# Recognition of a DUF424 family protein by an antibody Fv

The target, a DUF424 family protein from a Candidatus Woesearchaeota archaeon: MIVKEHRHPDGKIVLAVCDSDLVGKKFEEGDKQLNLASSFYKGSEQEDLTVGDMMRNSDSVSIVGPKAIQLGLNEGIIEQESILTIAGIPYATTPLEKDI

The starting antibody, as heavy-chain and light-chain variable domains: VH: QVQLVQSGAEVKKPGASVKVSCKASGYTFTDVPIHWVRQAPGQGLEWMGTINPSNGNTNYAQKFQGRVSMTRDTSTSTVYMELSSLRYEDTAVYYCARPYKFVGVPPDYPGFYPLAYWGQGTLVTVSS VL: QSVLTQPASVSGSPGQSITISCTGTSSDIGYSDSVSWYQQHPGKAPKLMIYEVSERPSGVSSRFSGSKSGNTASLTISGLQAEDEADYYCFSETDSGGFVFGGGTKLTVL

Modelled complex:
Amino acid sequence: MIVKEHRHPDGKIVLAVCDSDLVGKKFEEGDKQLNLASSFYKGSEQEDLTVGDMMRNSDSVSIVGPKAIQLGLNEGIIEQESILTIAGIPYATTPLEKDI
Amino acid sequence: QVQLVQSGAEVKKPGASVKVSCKASGYTFTDVPIHWVRQAPGQGLEWMGTINPSNGNTNYAQKFQGRVSMTRDTSTSTVYMELSSLRYEDTAVYYCARPYKFVGVPPDYPGFYPLAYWGQGTLVTVSS
Amino acid sequence: QSVLTQPASVSGSPGQSITISCTGTSSDIGYSDSVSWYQQHPGKAPKLMIYEVSERPSGVSSRFSGSKSGNTASLTISGLQAEDEADYYCFSETDSGGFVFGGGTKLTVL
Repeated sequence: MIVKEHRHPDGKIVLAVCDSDLVGKKFEEGDKQLNLASSFYKGSEQEDLTVGDMMRNSDSVSIVGPKAIQLGLNEGIIEQESILTIAGIPYATTPLEKDI
Repeated sequence: QVQLVQSGAEVKKPGASVKVSCKASGYTFTDVPIHWVRQAPGQGLEWMGTINPSNGNTNYAQKFQGRVSMTRDTSTSTVYMELSSLRYEDTAVYYCARPYKFVGVPPDYPGFYPLAYWGQGTLVTVSS
Repeated sequence: QSVLTQPASVSGSPGQSITISCTGTSSDIGYSDSVSWYQQHPGKAPKLMIYEVSERPSGVSSRFSGSKSGNTASLTISGLQAEDEADYYCFSETDSGGFVFGGGTKLTVL
């Protein structure tokens, strides 16, 4: 999966997670746009175990794609009812509290 | 069908205040920030500030700090920009604008999204 | 306080390509990939042409392209047409949470 860590000016850490085969694509529905070509998703390839750890250590997670969403469900980071779709692509955005 | 419709042209004297409105329609008003941008005659675009309609939080350009106030009314889906202590150089067209609604980012993530939808502009003339 | 630096004017003939530069610092253009470009015809509101350095909105001609190297962003217009004659502005996020426009470039098509 492709992941990127973003540090917000207020000190929050936002993790972008996307299926590797979706990075670089755009999806539109009405006035809404999912832009996976943006710098927000321009990260690096990481193994699923590493991605799971990064999710748990982030203040907020933005997750896109069937594989990334399934990892988020398996890690308990997201709930099924928080999953949205745009042009058939599943995504979820949720704030996370750090364990420590 | 996103629309941003601004109030009409205004003529003000130096030292007065002006309050320009921007009524949003065709989308969920609290979903995206509203920016204010002005353009003096024959001059370039100038960013004035941003308001988040969901919580009323604002971020002003340093040049306008202390003279500008941005507010919103969620019941009418309207934002307001008030500029006080007007000078001749405040004569400009004032625009409201909003970015795309990008999904897949947190709602409170700082907006670096581009200004995709613009109001028609409001001419404010400061003259004696 | 700062304004991104653009040439005051550029010109080209129909069918040619031109490039408009936008130079800032590591605190704006060099800070993030947030650069967007706006076209403005006289008496009209600006129109978004490029965002995130190189992305085109739906409905914008592929003749418009964007790039960035270091602290300089560029807008390239290929196959110039008469309707491309307008003012062009770059726009960037800053490292202080604000935004800044370039000074603007008047494009003349001869």

The site spans the target's strand around Gln33, a short helix bearing Phe40 and Tyr41, and neighbouring strands. The third heavy-chain loop, CDR-H3, makes most of the contacts, with the light chain alongside. Residues are numbered sequentially along each chain, not by an antibody convention.

All structures and effects on binding here are computed from a model of the interface, not measured. Each candidate is built on, and compared with, the best design so far, called the template.

## 1. Heavy-chain Asp108 and Tyr109

Heavy-chain Asp108 goes to Tyr and Tyr109 to Gly. The aspartate only grazes target His8, while the tyrosine hydrogen-bonds to His6 and lies against His6, His8, Val14 and Phe40.

Carrying these swaps, the binder is predicted to attach far less firmly. The model finds no reliable placement for it. Losing the broad aromatic ring at 109 is a plausible cause, though the added bulk at 108 may contribute.

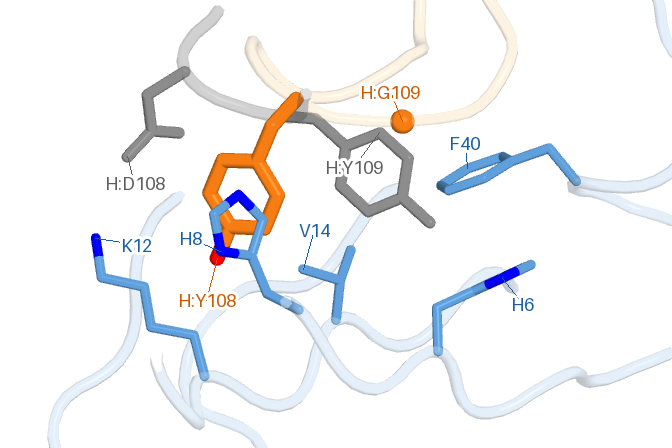
Heavy-chain Tyr109 to Gly and Asp108 to Tyr are overlaid near target His6, His8, Val14 and Phe40, with old side chains gray, new ones orange and target residues blue. The close-ups each come from a single predicted structure, whose polar contacts are dashed; the text goes by what most predictions agree on, which may be fewer bonds.

## 2. Heavy-chain Lys101, Gly104, Tyr109 and Tyr117

The heavy-chain swaps are Lys101 to Arg, Gly104 to Asp, Tyr109 to Thr and Tyr117 to Met. Lys101 rests against target Lys32 and pairs backbones with Gln33. The Gly104 backbone hydrogen-bonds to Tyr41 and Ser62, Tyr109 covers the patch around Phe40, and Tyr117 brushes target Asp31.

Think of this set as a large downgrade to predicted binding. No dependable pose emerges. The ring at 109 is gone again, and a charged side chain at 104 may crowd a close backbone approach.

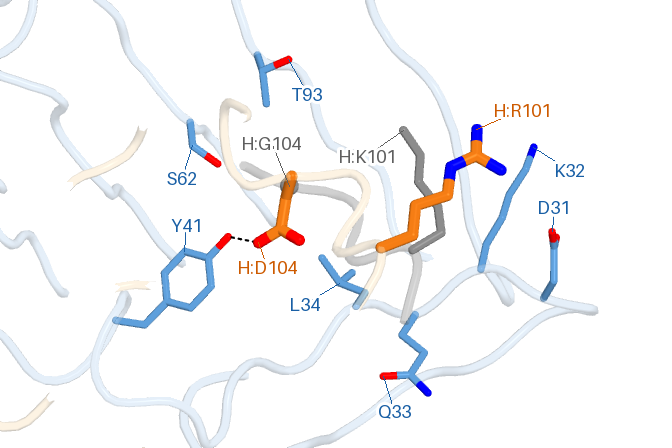
Heavy-chain Gly104 to Asp and Lys101 to Arg appear beside target Lys32, Gln33, Tyr41 and Ser62.

## 3. Heavy-chain Val103, Gly104 and Asp108; light-chain Ser58

Heavy-chain Val103 goes to Ala, Gly104 to Asp and Asp108 to Tyr, and light-chain Ser58 to Thr. Val103 nestles among target Lys32, Leu34, Ile86 and Tyr91 and pairs backbones with Gln33. Gly104 bonds to Tyr41 and Ser62, while Asp108 and Ser58 skim His8 and Glu28 respectively.

With these swaps, the modelled association seems to deteriorate, and the pose is uncertain. Alanine probably underfills the largely hydrophobic pocket, but its effect cannot be separated from the others.

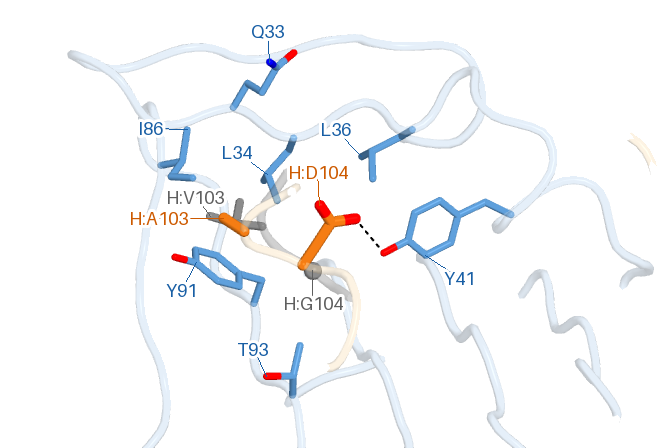
Heavy-chain Gly104 to Asp and Val103 to Ala are shown with target Leu34, Tyr41, Ile86 and Tyr91.

## 4. Heavy-chain Tyr117; light-chain Tyr51

Heavy-chain Tyr117, in slight contact with target Asp31, goes to Ser. Light-chain Tyr51, a framework residue that hydrogen-bonds to target Lys26 and Gln33, goes to Val.

Carrying this pair, the binder is expected to attach less firmly. Its position is unresolved. Valine has neither tyrosine's reach nor its hydroxyl, which suggests lost polar contacts, although either ring might also support CDR-H3.

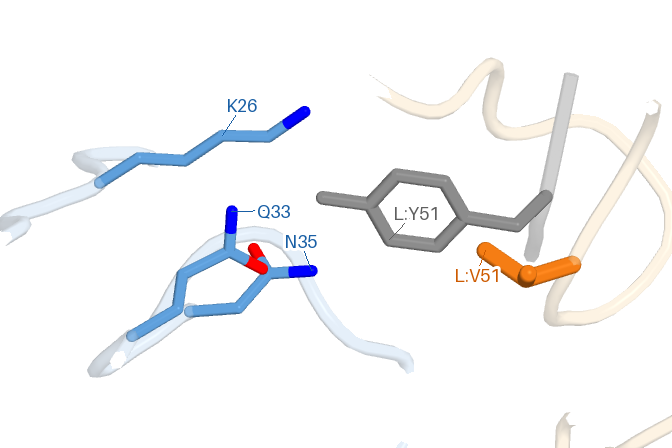
Light-chain Tyr51 to Val is shown near target Lys26, Gln33 and Asn35.

## 5. Heavy-chain Val105 and Pro106

Heavy-chain Val105, which leans on target Phe40, goes to Leu. Pro106, which lies against target Val14 and Thr93, goes to Met.

Think of these swaps as a downgrade to computed binding. The model cannot place the candidate with confidence. Both remain hydrophobic, but both are larger, and removing proline may loosen the loop.

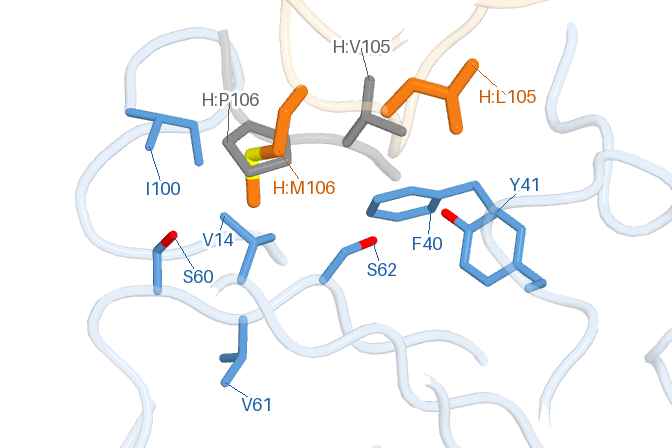
Heavy-chain Pro106 to Met and Val105 to Leu appear with target Val14, Phe40 and Tyr41.

## 6. Heavy-chain Val103, Pro110, Phe112 and Tyr117

Heavy-chain Val103 goes to Ile, Pro110 to Glu, Phe112 to Tyr and Tyr117 to Ile. Val103 occupies the target's Leu34 pocket, Pro110 touches His8, Phe112 has no lasting contact, and Tyr117 grazes Asp31.

With this set, the predicted association seems to weaken. No trustworthy pose results. Isoleucine may overfill the pocket, though the other swaps could equally disturb the loop.

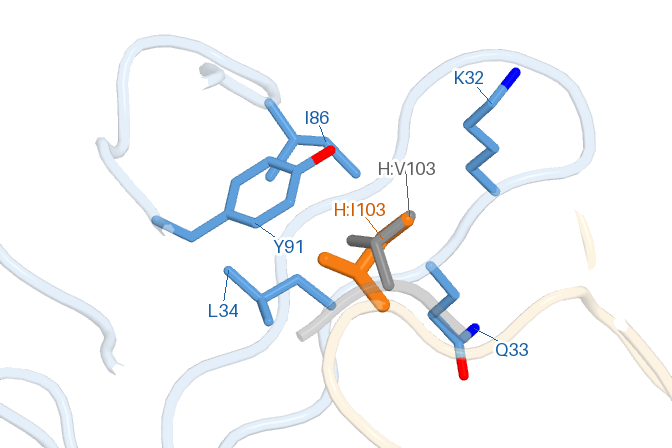
Heavy-chain Val103 to Ile is shown among target Lys32, Leu34, Ile86 and Tyr91.

## 7. Heavy-chain Val105 and Asp108

Heavy-chain Val105, against target Phe40, again goes to Leu. Asp108, at the fringe of target His8, goes to Gln.

Carrying these swaps, the binder is predicted to attach with about equal firmness, and the template stays. Leu105 keeps the Phe40 contact, while Gln108 merely brushes target Asp99. Leucine's acceptance here points to Pro106 to Met as the likelier problem in candidate 5.

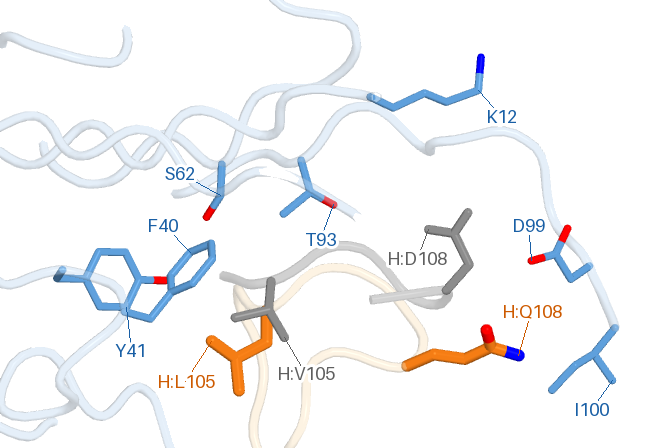
Heavy-chain Val105 to Leu and Asp108 to Gln appear near target Phe40, Tyr41 and Asp99.

## 8. Heavy-chain Phe102, Tyr109 and Pro110; light-chain Glu55

Heavy-chain Phe102 goes to Leu, Tyr109 to Ala and Pro110 to Ile, and light-chain Glu55 to Ile. Phe102 lies on target Gln33 and Asn35, Tyr109 on the Phe40 patch and Pro110 on His8. Glu55 forms a salt bridge with target Lys26.

Think of this combination as a severe downgrade to predicted binding. The pose is undetermined. Giving up aromatic surface and a charge pair together probably costs too much.

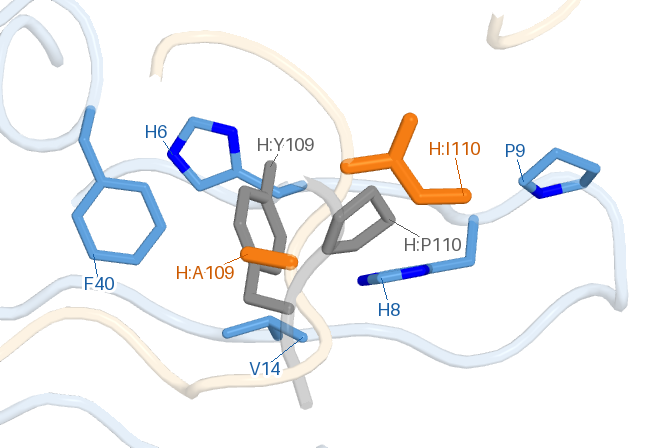
Heavy-chain Tyr109 to Ala and Pro110 to Ile are shown with target His6, His8, Val14 and Phe40.

## 9. Heavy-chain Tyr100, Gly104 and Val105; light-chain Tyr51

Heavy-chain Tyr100 goes to Lys, Gly104 to Arg and Val105 to Ala, and light-chain Tyr51 to Ile. Tyr100 skims target Gln33, Gly104 bonds to Tyr41 and Ser62, Val105 meets Phe40, and Tyr51 bonds to Lys26 and Gln33.

With these swaps, the modelled association seems to deteriorate sharply, leaving no credible pose. Arginine may find no room where glycine sits, and the hydroxyl at 51 is lost again.

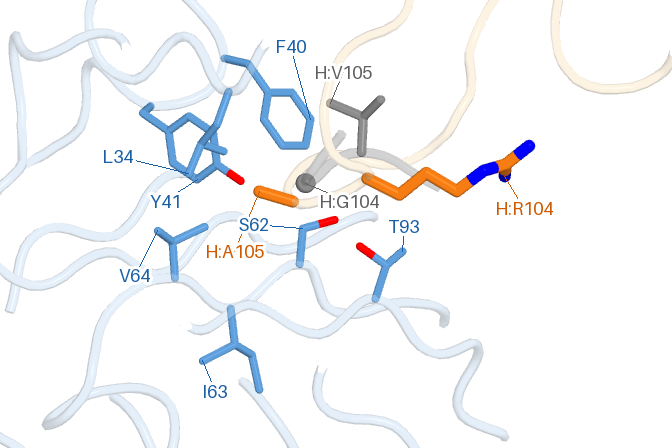
Heavy-chain Gly104 to Arg and Val105 to Ala are overlaid near target Leu34, Phe40, Tyr41 and Ser62.

## 10. Heavy-chain Gly104 and Tyr109

Heavy-chain Gly104 and Tyr109 both go to Phe. The glycine's backbone bonds to target Tyr41 and Ser62, and the tyrosine bonds to His6 while covering Phe40.

Carrying this pair, the binder is expected to attach much less firmly. The model settles on no placement. Position 109 keeps its ring, so the cause may be its missing hydroxyl, the bulk at 104, or both.

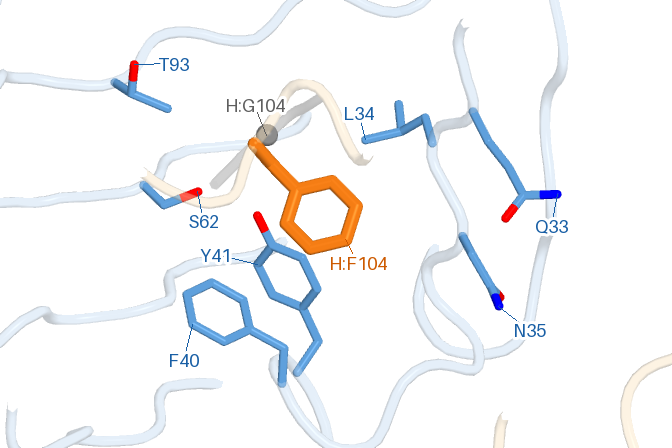
Heavy-chain Gly104 to Phe is shown among target Leu34, Phe40, Tyr41 and Ser62.

## 11. Heavy-chain Pro110; light-chain Asp33

Heavy-chain Pro110, resting on target His8, goes to Ser. Light-chain Asp33, with no persistent target contact, goes to Thr.

Think of these swaps as roughly neutral for predicted binding; neither is kept. Neither new residue steadily touches the target, so the proline's contact with His8 appears dispensable.

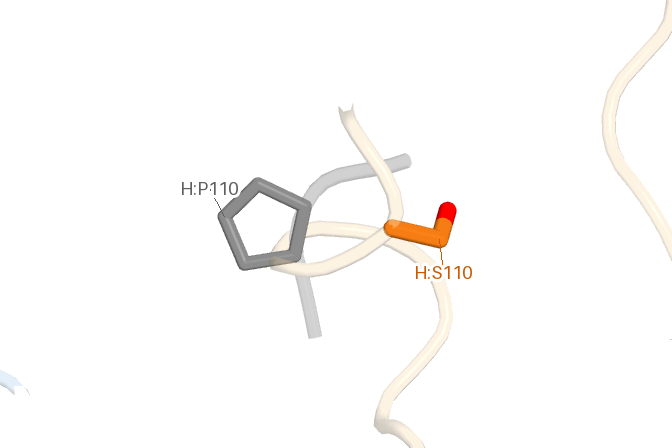
Heavy-chain Pro110 to Ser is overlaid, with no target residue near enough to draw.

## 12. Heavy-chain Asn52 and Lys101

Heavy-chain Asn52 and Lys101 both go to Asp. Asn52 has no regular target contact, while Lys101 lies against target Lys32 and pairs backbones with Gln33.

With these swaps, the computed association seems to improve, and this candidate becomes the template. Asp101 keeps the earlier contacts and adds a salt bridge to Lys32, though it sits near the like charge of target Asp31. Asp52 still makes no steady contact. Relieving the repulsion between adjacent lysines is the likely benefit, although the swaps are not tested apart.

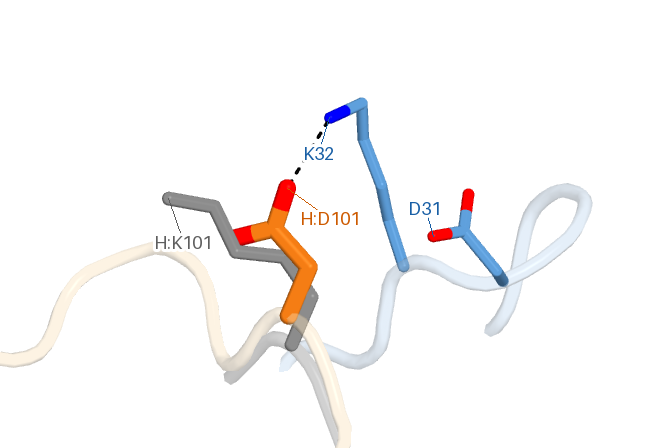
Heavy-chain Lys101 to Asp appears beside target Asp31 and Lys32.

## 13. Heavy-chain Val103; light-chain Glu52

Heavy-chain Val103, in the pocket of target Leu34, Ile86 and Tyr91, goes to Ile. Light-chain Glu52, which lightly touches target Asn35, Ser38 and Ser39, goes to Gln.

Carrying these modest swaps, the binder is predicted to attach far less firmly. No reliable pose remains. Together with candidates 3 and 6, this suggests a pocket sized for valine, but the charge lost at 52 may also matter.

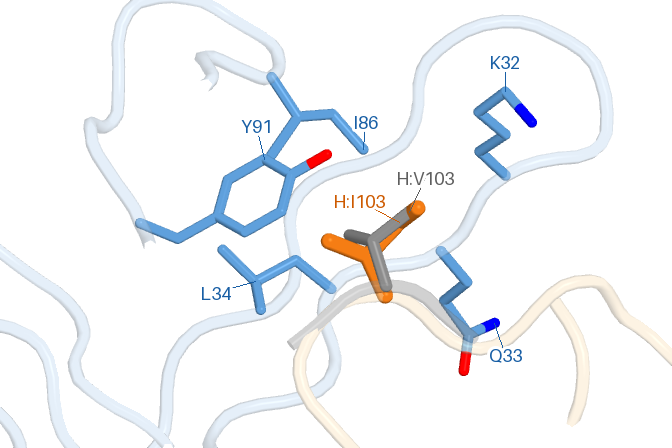
Heavy-chain Val103 to Ile is shown with target Gln33, Leu34, Ile86 and Tyr91.

## 14. Heavy-chain Pro99, Val105 and Pro114; light-chain Ser32

Heavy-chain Pro99 goes to Arg, Val105 to Ala and Pro114 to Leu, and light-chain Ser32 to His. In the present template Val105 only grazes target Phe40 and Tyr41, and the others make no steady contact.

Think of this set as a large upgrade to predicted binding; it becomes the template. Ala105 sits against Phe40, while the other new residues still lack stable contacts. Heavy-chain Tyr100 now leans on target Gln33, and light-chain Glu52 hydrogen-bonds to the Ser39 backbone. Heavy-chain Tyr117 leaves target Asp31, and light-chain Tyr51 loses its bond to Gln33.

These contacts hardly explain so large a gain. Replacing the prolines may let CDR-H3 settle differently. Alanine at 105 also appears in candidate 9, so it is no guarantee by itself.

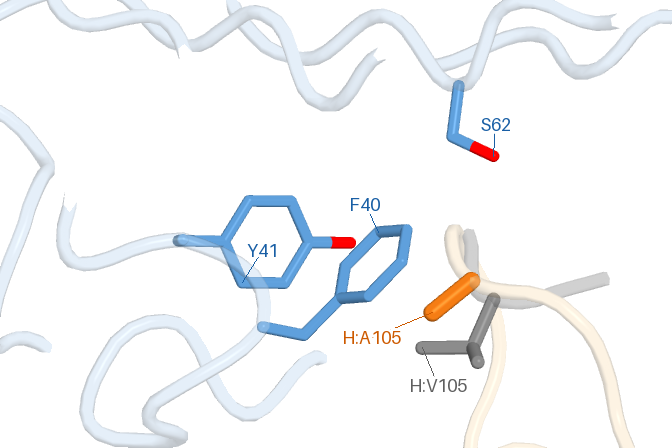
Heavy-chain Val105 to Ala appears near target Phe40, Tyr41 and Ser62.

## 15. Heavy-chain Gly104 and Pro106

Heavy-chain Gly104, whose backbone bonds to target Tyr41, goes to Asn. Pro106, now against target Phe40, goes to Phe.

With this pair, the modelled association seems to deteriorate greatly. Asn104 bonds to Tyr41 and Phe106 reaches target Val14, Ser60, Ser62 and Thr93, but the binder shifts. Light-chain Asp33 gains contact with target Ser39, while heavy-chain Ala105 loses its contact with Phe40, Tyr109 its bond to the Phe40 backbone, and light-chain Tyr51 its bond to Asn35. The larger side chains probably lever the loop out of its seat.

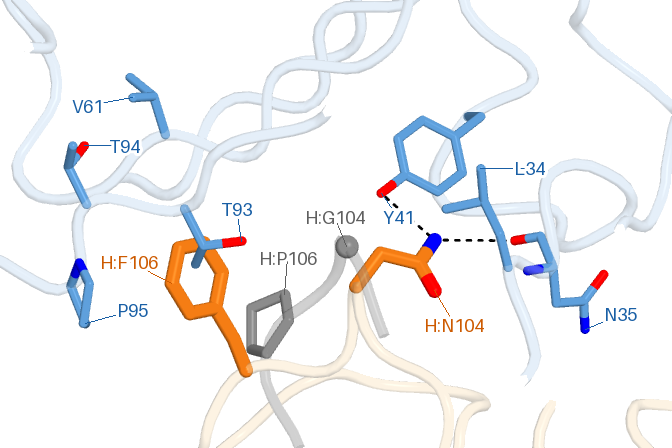
Heavy-chain Gly104 to Asn and Pro106 to Phe are shown with target Leu34, Tyr41 and Thr93.

## 16. Heavy-chain Asp101; light-chain Asp28

Heavy-chain Asp101 and light-chain Asp28 both go to Asn. Asp101 forms a salt bridge with target Lys32 but lies near target Asp31. Asp28 has no steady contact.

Carrying these swaps, the binder is predicted to attach more firmly, and both are kept. Asn101 hydrogen-bonds to target Asp31, rests against it and Lys32, and keeps the backbone pairing with Gln33. Asn28 remains without stable contacts. The salt bridges to Lys32 from position 101 and from heavy-chain Asp31 disappear, as does heavy-chain Val2's contact with target Asp31. A neutral amide plausibly suits a spot flanked by opposite charges, since it repels neither.

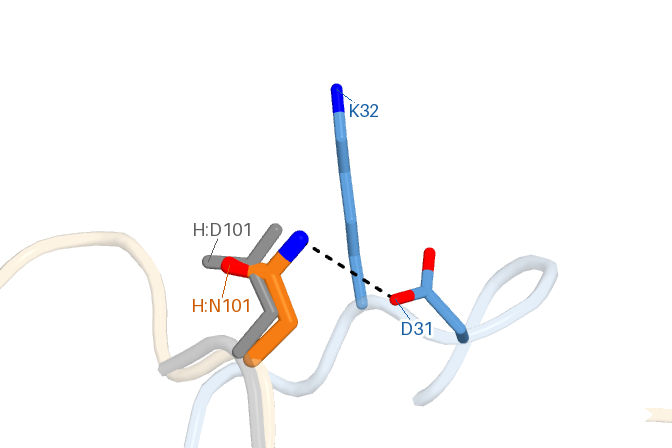
Heavy-chain Asp101 to Asn appears beside target Asp31 and Lys32.

## The best design and what the target favors

Candidate 16 is the best overall, with a confidently modelled interface and predicted binding far better than at the start. It carries heavy-chain Asp52, Arg99, Asn101, Ala105 and Leu114, and light-chain Asn28 and His32.

Its sequence: VH: QVQLVQSGAEVKKPGASVKVSCKASGYTFTDVPIHWVRQAPGQGLEWMGTIDPSNGNTNYAQKFQGRVSMTRDTSTSTVYMELSSLRYEDTAVYYCARRYNFVGAPPDYPGFYLLAYWGQGTLVTVSS VL: QSVLTQPASVSGSPGQSITISCTGTSSNIGYHDSVSWYQQHPGKAPKLMIYEVSERPSGVSSRFSGSKSGNTASLTISGLQAEDEADYYCFSETDSGGFVFGGGTKLTVL

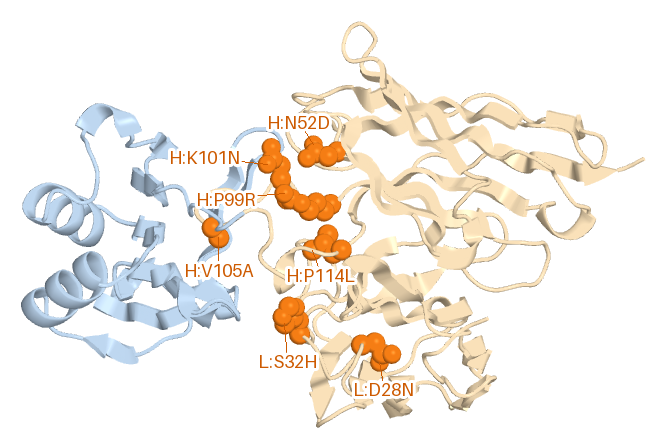
The final complex shows the target in pale blue, the binder in pale orange and side chains that differ from the start as orange spheres.

The predictions favor a heavy-chain loop that pairs its backbone with target Gln33 through positions 101 and 103. They prefer a neutral hydrogen-bonding residue at 101, aromatic rings at 100 and 102 against Gln33, and valine at 103 in the pocket of Leu34, Ile86 and Tyr91. Gly104 bonds to Tyr41, while Ala105, Pro106 and Tyr109 gather around Phe40, with leucine also tolerated at 105 in the starting design. Arg98 pairs with target Asp31.

The light chain supplies the polar edge: Tyr51 bonds to target Asn35, Glu52 to Ser38 and Ser39, and the Arg56 backbone to Lys26, while Glu55 now pairs with Lys42.

The predictions argue against positive charge at heavy-chain 101, resizing Val103, adding any side chain at 104, and replacing Pro106, Tyr109 or light-chain Tyr51. Each warning is an inference from swaps made in combination.